Changes to a nanobody modelled against a Halorubellus branching enzyme

The target was the 1,4-alpha-glucan branching enzyme from Halorubellus, possibly one domain of it.

Target sequence: MSRTVLPSGGQGDATTNHEAIRRWAAARDATPARAGPNAEGVLRFTFPDTDRFAAITWSEFFATFERERLAFVYEPTDDASRFYKFVDRDAV

Starting nanobody, numbered sequentially along the chain: EVQLVESGGGLVQAGGSLRLSCAASGRGFSKYYMGWFRQAPGKERTFVARINGSGGSTYYADSVKGRFTISRDNAKNTVYLQMNSLKPEDTAIYYCAASLVYDFEQGDPYWGQGTQVTVSS

Modelled complex:
Amino acid sequence: MSRTVLPSGGQGDATTNHEAIRRWAAARDATPARAGPNAEGVLRFTFPDTDRFAAITWSEFFATFERERLAFVYEPTDDASRFYKFVDRDAV
Amino acid sequence: EVQLVESGGGLVQAGGSLRLSCAASGRGFSKYYMGWFRQAPGKERTFVARINGSGGSTYYADSVKGRFTISRDNAKNTVYLQMNSLKPEDTAIYYCAASLVYDFEQGDPYWGQGTQVTVSS
């Protein structure tokens, strides 16, 4: 059970479900990406009206997500929130 | 609160090896991602390697793949960076970092004070 504290002060939902993550991103016009040219290799999303990160395919995104054993934490009560983070799946 | 202290830096000839250590204090070491970053003079601090809490997942910057190895010993609250086949471009201050989240920039990590590594040609 996730214990992550959200910016709102509530508890975030955590998921490993790939389709849920795709739907979250689609609802926000977000595209899968990695950190920029100083490449930490971390997964990110590029949103409209923000600086663009290096684009990757969903296939590459989810391959990395599974290899790094990540979980996706998001705000469950605000469909417009762009808050997210990745945490260690084995630490939740 | 987590405190981090790096050691093991120094002067080494190109092609040589060094092993950095980062001793962590505080509770819950095994819950933290640990990472190494480096900063050359006049440059931004850049990612070198990270390791998850159990040690089961590692990731490396392309510039160090095959030469550097990150590892951790959770019984000793210590993370290591084994640096082999060192090049002059590896010269930098090396920083240890601890984060509860995968993306260190997002996680507001704890940082050590750094240890200098100088690789002479």

All structures and binding effects described here came from computation, not from measurement.

1. With Y102S introduced, the predicted verdict for binding was impairment relative to the template, the best design so far, which here was the starting nanobody. Binder Y102, in CDR3, had packed against target V42, L43, E68, L70 and F86 and hydrogen-bonded to the L43 backbone. Serine kept the main-chain hydrogen bond with target F86 and added another to that backbone, but lost the packing. Binder S57 also let go of target E68. A small polar side chain probably could not replace a ring on this largely hydrophobic patch.

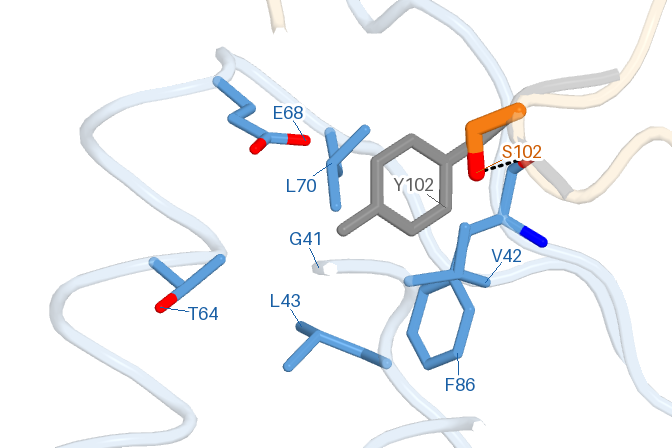
Y102S is shown near target V42, L43, L70 and F86, with the old side chain gray, the new one orange and target residues blue. Throughout, dashed lines are the polar contacts of just the one model drawn; a bond that most other predictions lack is treated as absent in the text.

2. When R50F went ahead, the template was roughly matched in predicted binding, and it stayed in place. Binder R50, in CDR2, had formed a salt bridge with target E68 and a hydrogen bond to the backbone of target E40. Phenylalanine packed against target V42 instead, while binder Y59 picked up a hydrogen bond to E68 and binder Y102 lost some contacts. Hydrophobic packing apparently could stand in for the arginine's polar interactions.

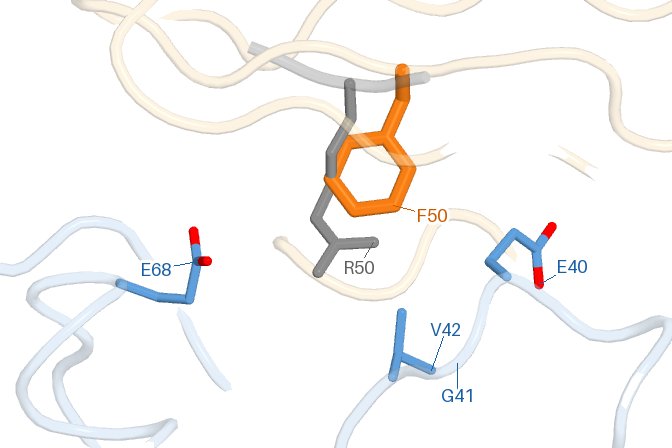
R50F is shown with target E40, V42 and E68.

3. Given S57H, the binder was expected to bind about as well as the template, so the change was dropped. Binder S57, in CDR2, had hydrogen-bonded to target E68, whereas histidine only grazed target R67. Elsewhere, binder R50 lost its bond to the target E40 backbone, and the binder's framework gained contacts with target N38 and E40. The serine's hydrogen bond seemed dispensable.

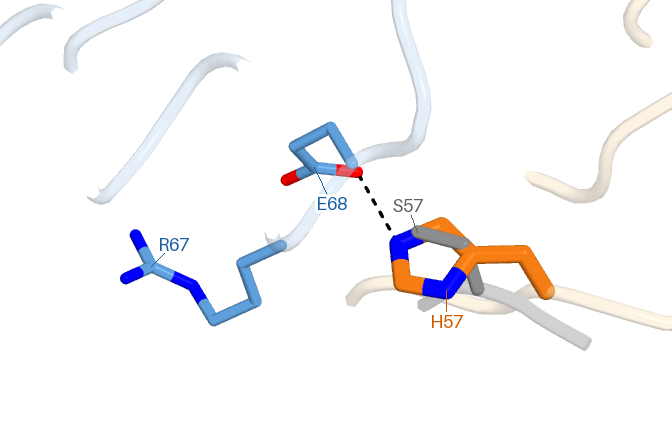
S57H is shown beside target R67 and E68.

4. The Y33V variant was assessed next, and its computed binding was far weaker than the template's. Binder Y33, in CDR1, had rested against target D88 and hydrogen-bonded to its backbone. Valine made no lasting contact, and a new backbone bond from binder G53 to D88 did not make up the loss. The short, branched side chain probably lacked the reach of tyrosine.

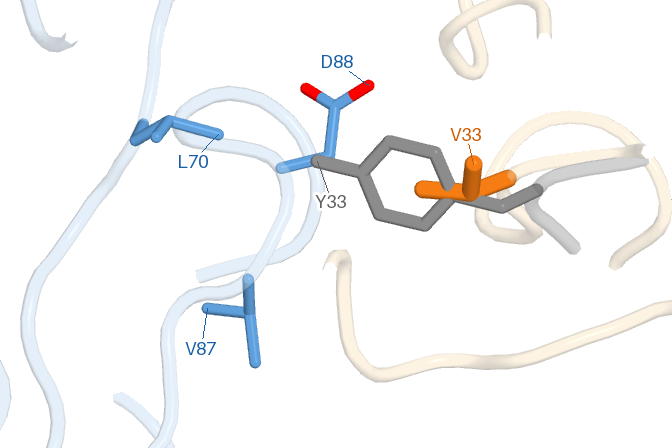
Y33V is shown near target L70, V87 and D88.

5. Once Y59L was made, the binder was predicted to bind about equally well, and the template was retained. Binder Y59, in CDR2, had lain against E40 and G41 in a target loop; leucine merely brushed target A39 and E40. Binder R50 lost its polar contacts, while binder Q106 gained a hydrogen bond to target Y84. The contacts did not readily explain why these losses cost so little.

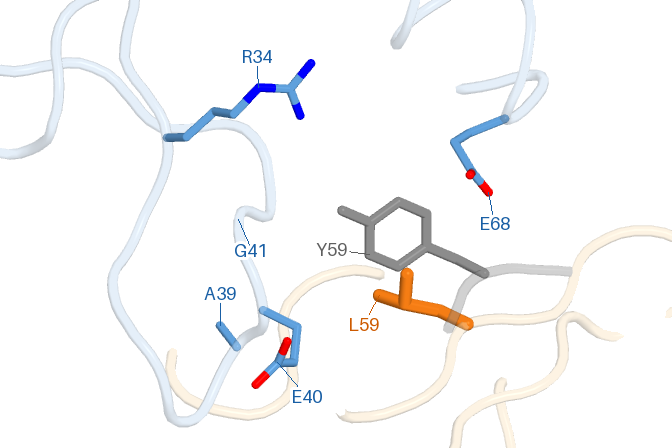
Y59L is shown with target A39, E40 and G41.

6. For Y33N, the computed verdict was severe impairment. Asparagine, like valine, held no stable contact with the target, so the packing and hydrogen bond of binder Y33 at target D88 were gone. Since both a polar and a nonpolar short replacement fared badly, the position seemed to need the tyrosine's length or ring.

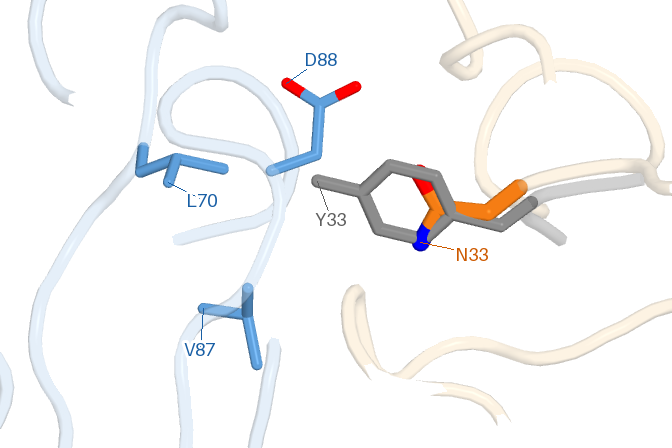
Y33N is shown near target V87 and D88.

7. With L100I in place, the template was about equalled as a predicted binder and was kept. At this CDR3 position, leucine and isoleucine both made only glancing contact with target V87. Some polar contacts appeared elsewhere, including a salt bridge from binder R50 to target E40, without a clear benefit. Exchanging similar side chains at the edge of the interface probably altered little.

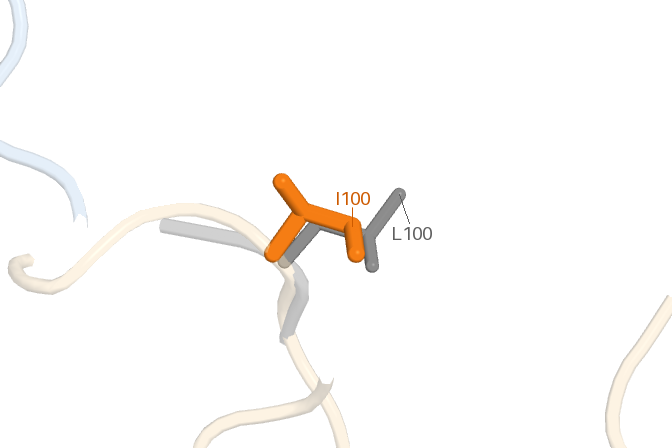
L100I is shown alone, with no target residue close enough to be drawn.

8. A binder carrying S57D was expected to bind much as the template did, and the change was not kept. Aspartate gave up the serine's hydrogen bond to target E68 and only skimmed target R67, E68 and R69. Binder R50 also lost its bond to the target E40 backbone. Despite the nearby arginines, no salt bridge formed, perhaps because E68 made the site less welcoming to a negative charge.

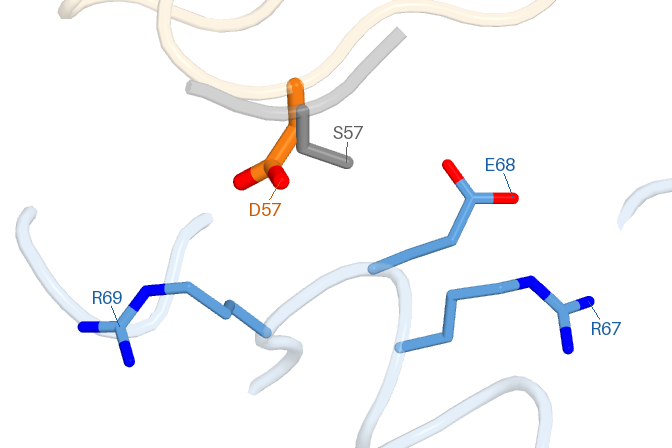
S57D is shown beside target R67, E68 and R69.

9. In the Y59H variant, modelled binding was on par with that of the template, which remained unchanged. Histidine preserved the tyrosine's packing on target E40 and added a hydrogen bond to its backbone, but no longer packed on target G41. Binder Y102 lost its bond to target L43, and binder Q106 gained one to target Y84. The smaller ring appeared to be an even trade.

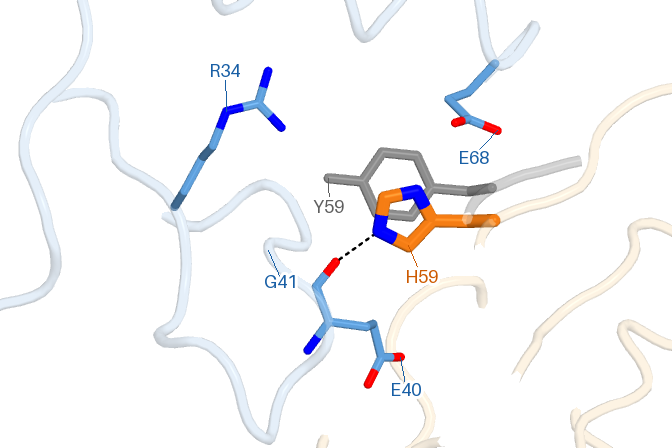
Y59H is shown with target E40 and G41.

10. After G53S was made, predicted binding was about the same, so glycine stayed. Binder G53, in CDR2, had scarcely reached target D88, whereas serine hydrogen-bonded to it through both backbone and side chain. Binder N52 and S54 also gained bonds to target D90. Such bonds on an exposed surface may only replace those made with water, which could explain the lack of benefit.

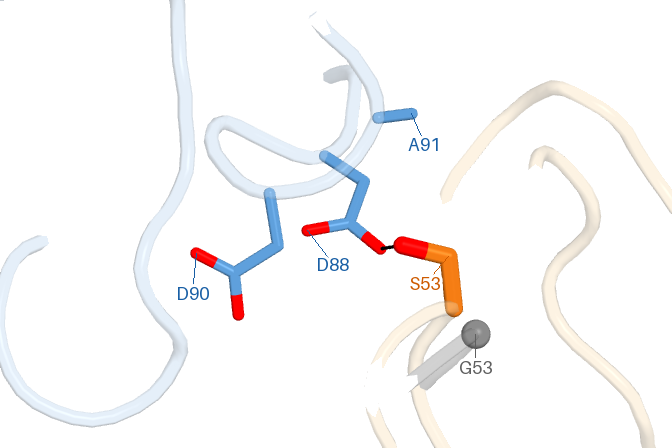
G53S is shown near target D88 and D90.

11. With S57L introduced, the predicted verdict was improvement, and this variant became the template. Leucine exchanged the serine's hydrogen bond to target E68 for packing against target E68 and R69. Charged residues have nonpolar carbon stems, and leucine probably gained by covering them. Histidine and aspartate, both more polar, had made only light contact here.

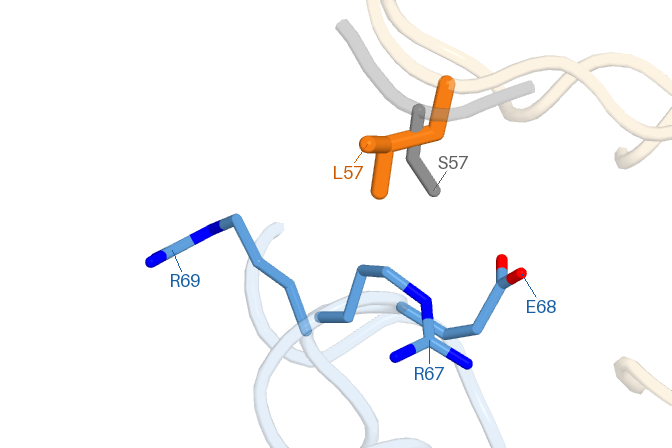
S57L is shown beside target R67, E68 and R69.

12. When D103P went ahead, the template, now carrying S57L, remained by far the better predicted binder. Binder D103, in CDR3, had packed on target V42 and formed a salt bridge with target R44, though it sat close to the like charge of target E40. The proline variant could not be placed reliably on the target, so its contacts were unknown. Proline restricts the backbone and lacks an amide hydrogen, and it may have distorted the loop next to binder Y102.

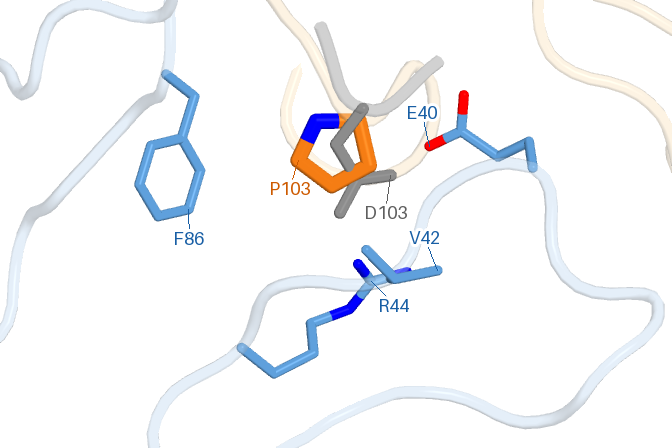
D103P is shown with target E40, V42, R44 and F86.

13. Given R50N, the binder was expected to bind far worse. Asparagine lost the arginine's bonds to target E40 and E68 and found no stable contact of its own. Binder Y59 engaged E68, but binder F47 lost its packing on E40 and binder L57 left target R69. Because phenylalanine had been tolerated, the likely problem was lost bulk more than lost charge.

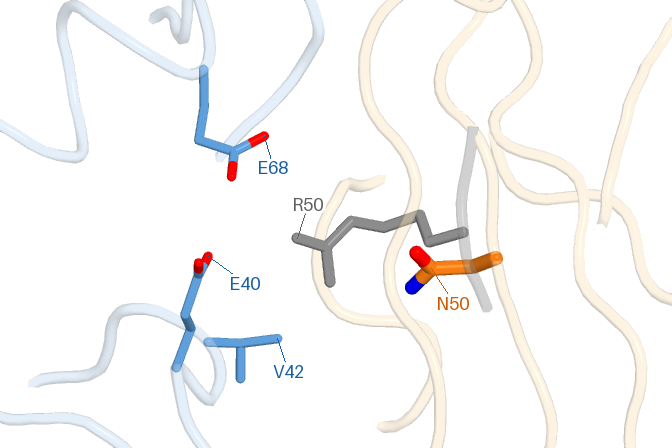
R50N is shown with target E40, V42 and E68.

14. The D103I variant had stronger computed binding than the template and replaced it, bringing S57L along. Isoleucine gave up the salt bridge with target R44, but packed on target F86 as well as V42 and removed the negative charge near target E40. Binder Y59 and D62 gained packing on target P37, and binder A61 on target N38. Meanwhile, the binder lost the Y33 hydrogen bond to target D88, the R50 salt bridge to target E68 and the L57 contact with target R69. Better hydrophobic fit and less repulsion probably outweighed these losses.

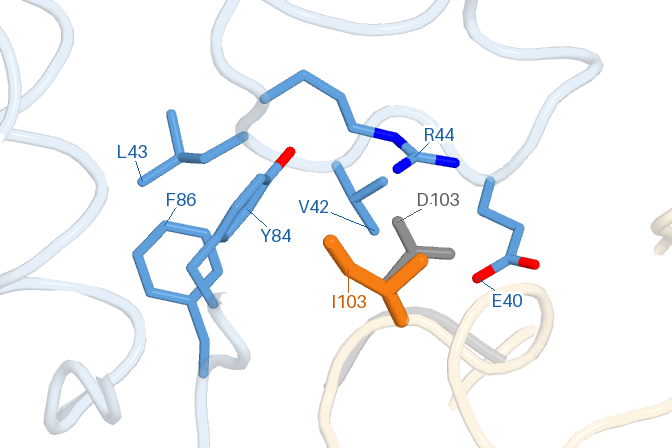
D103I is shown among target E40, V42, R44 and F86.

15. If R50S was made on the S57L/D103I template, the binder was predicted to bind far worse. The arginine's remaining bond, to the target E40 backbone, disappeared, and serine made no persistent contact. Binder F47 and Y59 both lost their packing on E40, and new contacts with target V42, R67 and E68 did not compensate. As with asparagine, a small side chain seemed to leave its aromatic neighbours unsupported.

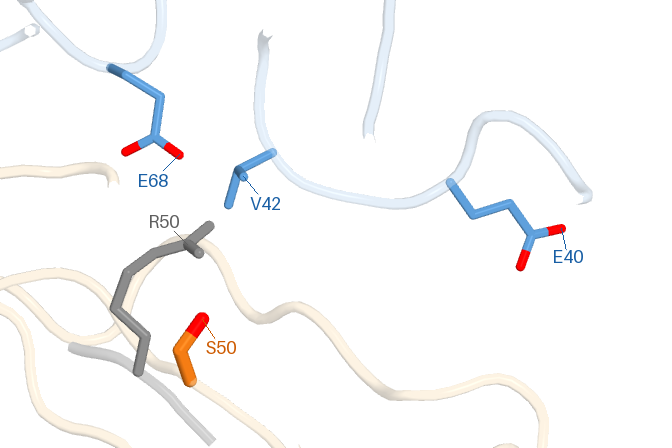
R50S is shown with target E40, V42 and E68.

16. For F104L, the modelled verdict was a large impairment. Binder F104, in CDR3, had packed on target E40 and bonded to it through its own backbone, and leucine did both too. The differences lay elsewhere: binder R50 traded its hydrogen bond to E40 for packing, and binder Y59 and A61 lost target P37 and N38. The local contacts did not explain so large a drop, although the ring may have helped hold CDR3 in shape.

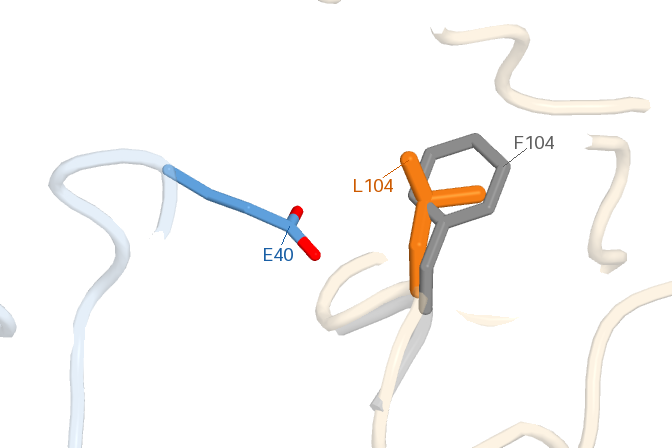
F104L is shown beside target E40.

17. With Y59R in place, the template was predicted to be much the better binder. Tyrosine had packed on target P37, E40 and G41. Arginine hydrogen-bonded to the backbones of E40 and G41, but kept only the G41 packing and brought a positive charge close to target R34. Binder A61 and D62 also lost their packing on this loop. Uncharged leucine and histidine had been tolerated, so repulsion was a plausible cause, although those variants used an earlier template.

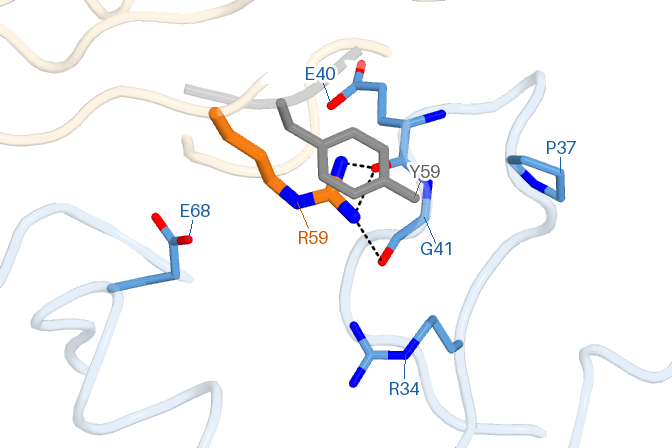
Y59R is shown among target R34, P37, E40 and G41.

18. Given E105T, the binder was expected to bind about the same, and the template stood. Binder E105, in CDR3, had formed a salt bridge with target R44 and a backbone hydrogen bond to target E40. Threonine kept the backbone bond and replaced the salt bridge with a side-chain hydrogen bond to E40. One polar contact apparently served as well as the other.

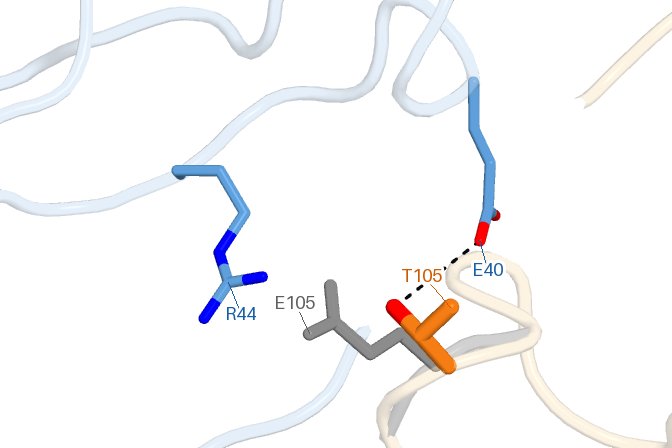
E105T is shown with target E40 and R44.

The best design overall was S57L/D103I. It was predicted to bind far better than the starting nanobody, and its interface was modelled with confidence.

Final sequence: EVQLVESGGGLVQAGGSLRLSCAASGRGFSKYYMGWFRQAPGKERTFVARINGSGGLTYYADSVKGRFTISRDNAKNTVYLQMNSLKPEDTAIYYCAASLVYIFEQGDPYWGQGTQVTVSS

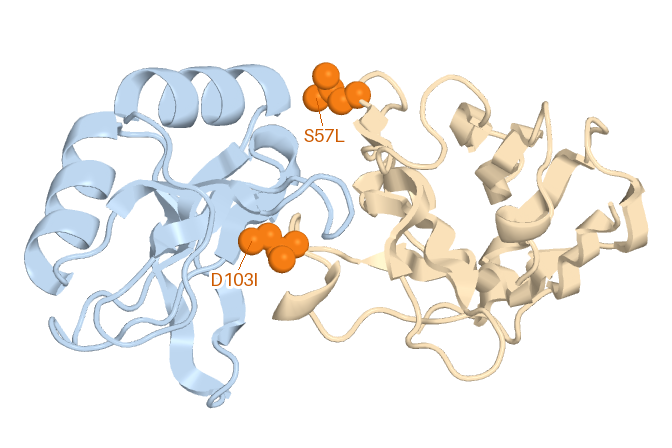
The final complex is shown with the target pale blue, the binder pale orange and the changed side chains, L57 and I103, as orange spheres.

The predictions favored a binder that covered the hydrophobic patch at target V42, L70 and F86 while holding the loop around target E40. CDR3 did much of this work, with a large aromatic at binder position 102, isoleucine at 103 and phenylalanine at 104. Its backbone also bonded to target F86 and E40. In CDR2, the predictions favored leucine at 57 against target E68, a bulky arginine or phenylalanine at 50, and an uncharged residue at 59, where tyrosine joined framework A61 and D62 along target P37 and N38. Tyrosine at binder 33 was worth keeping, given how shorter replacements fared, although it was not among the final design's firm contacts.

The changes to avoid, by these predictions, were small side chains at binder 33, 50 and 102, proline at 103, leucine at 104, and a positive charge at 59 near target R34. Binder positions 53, 100 and 105 tolerated the changes tried. Extra hydrogen bonds brought no clear predicted gain, and both improvements came from replacing a polar side chain with a hydrophobic one that packed against the target.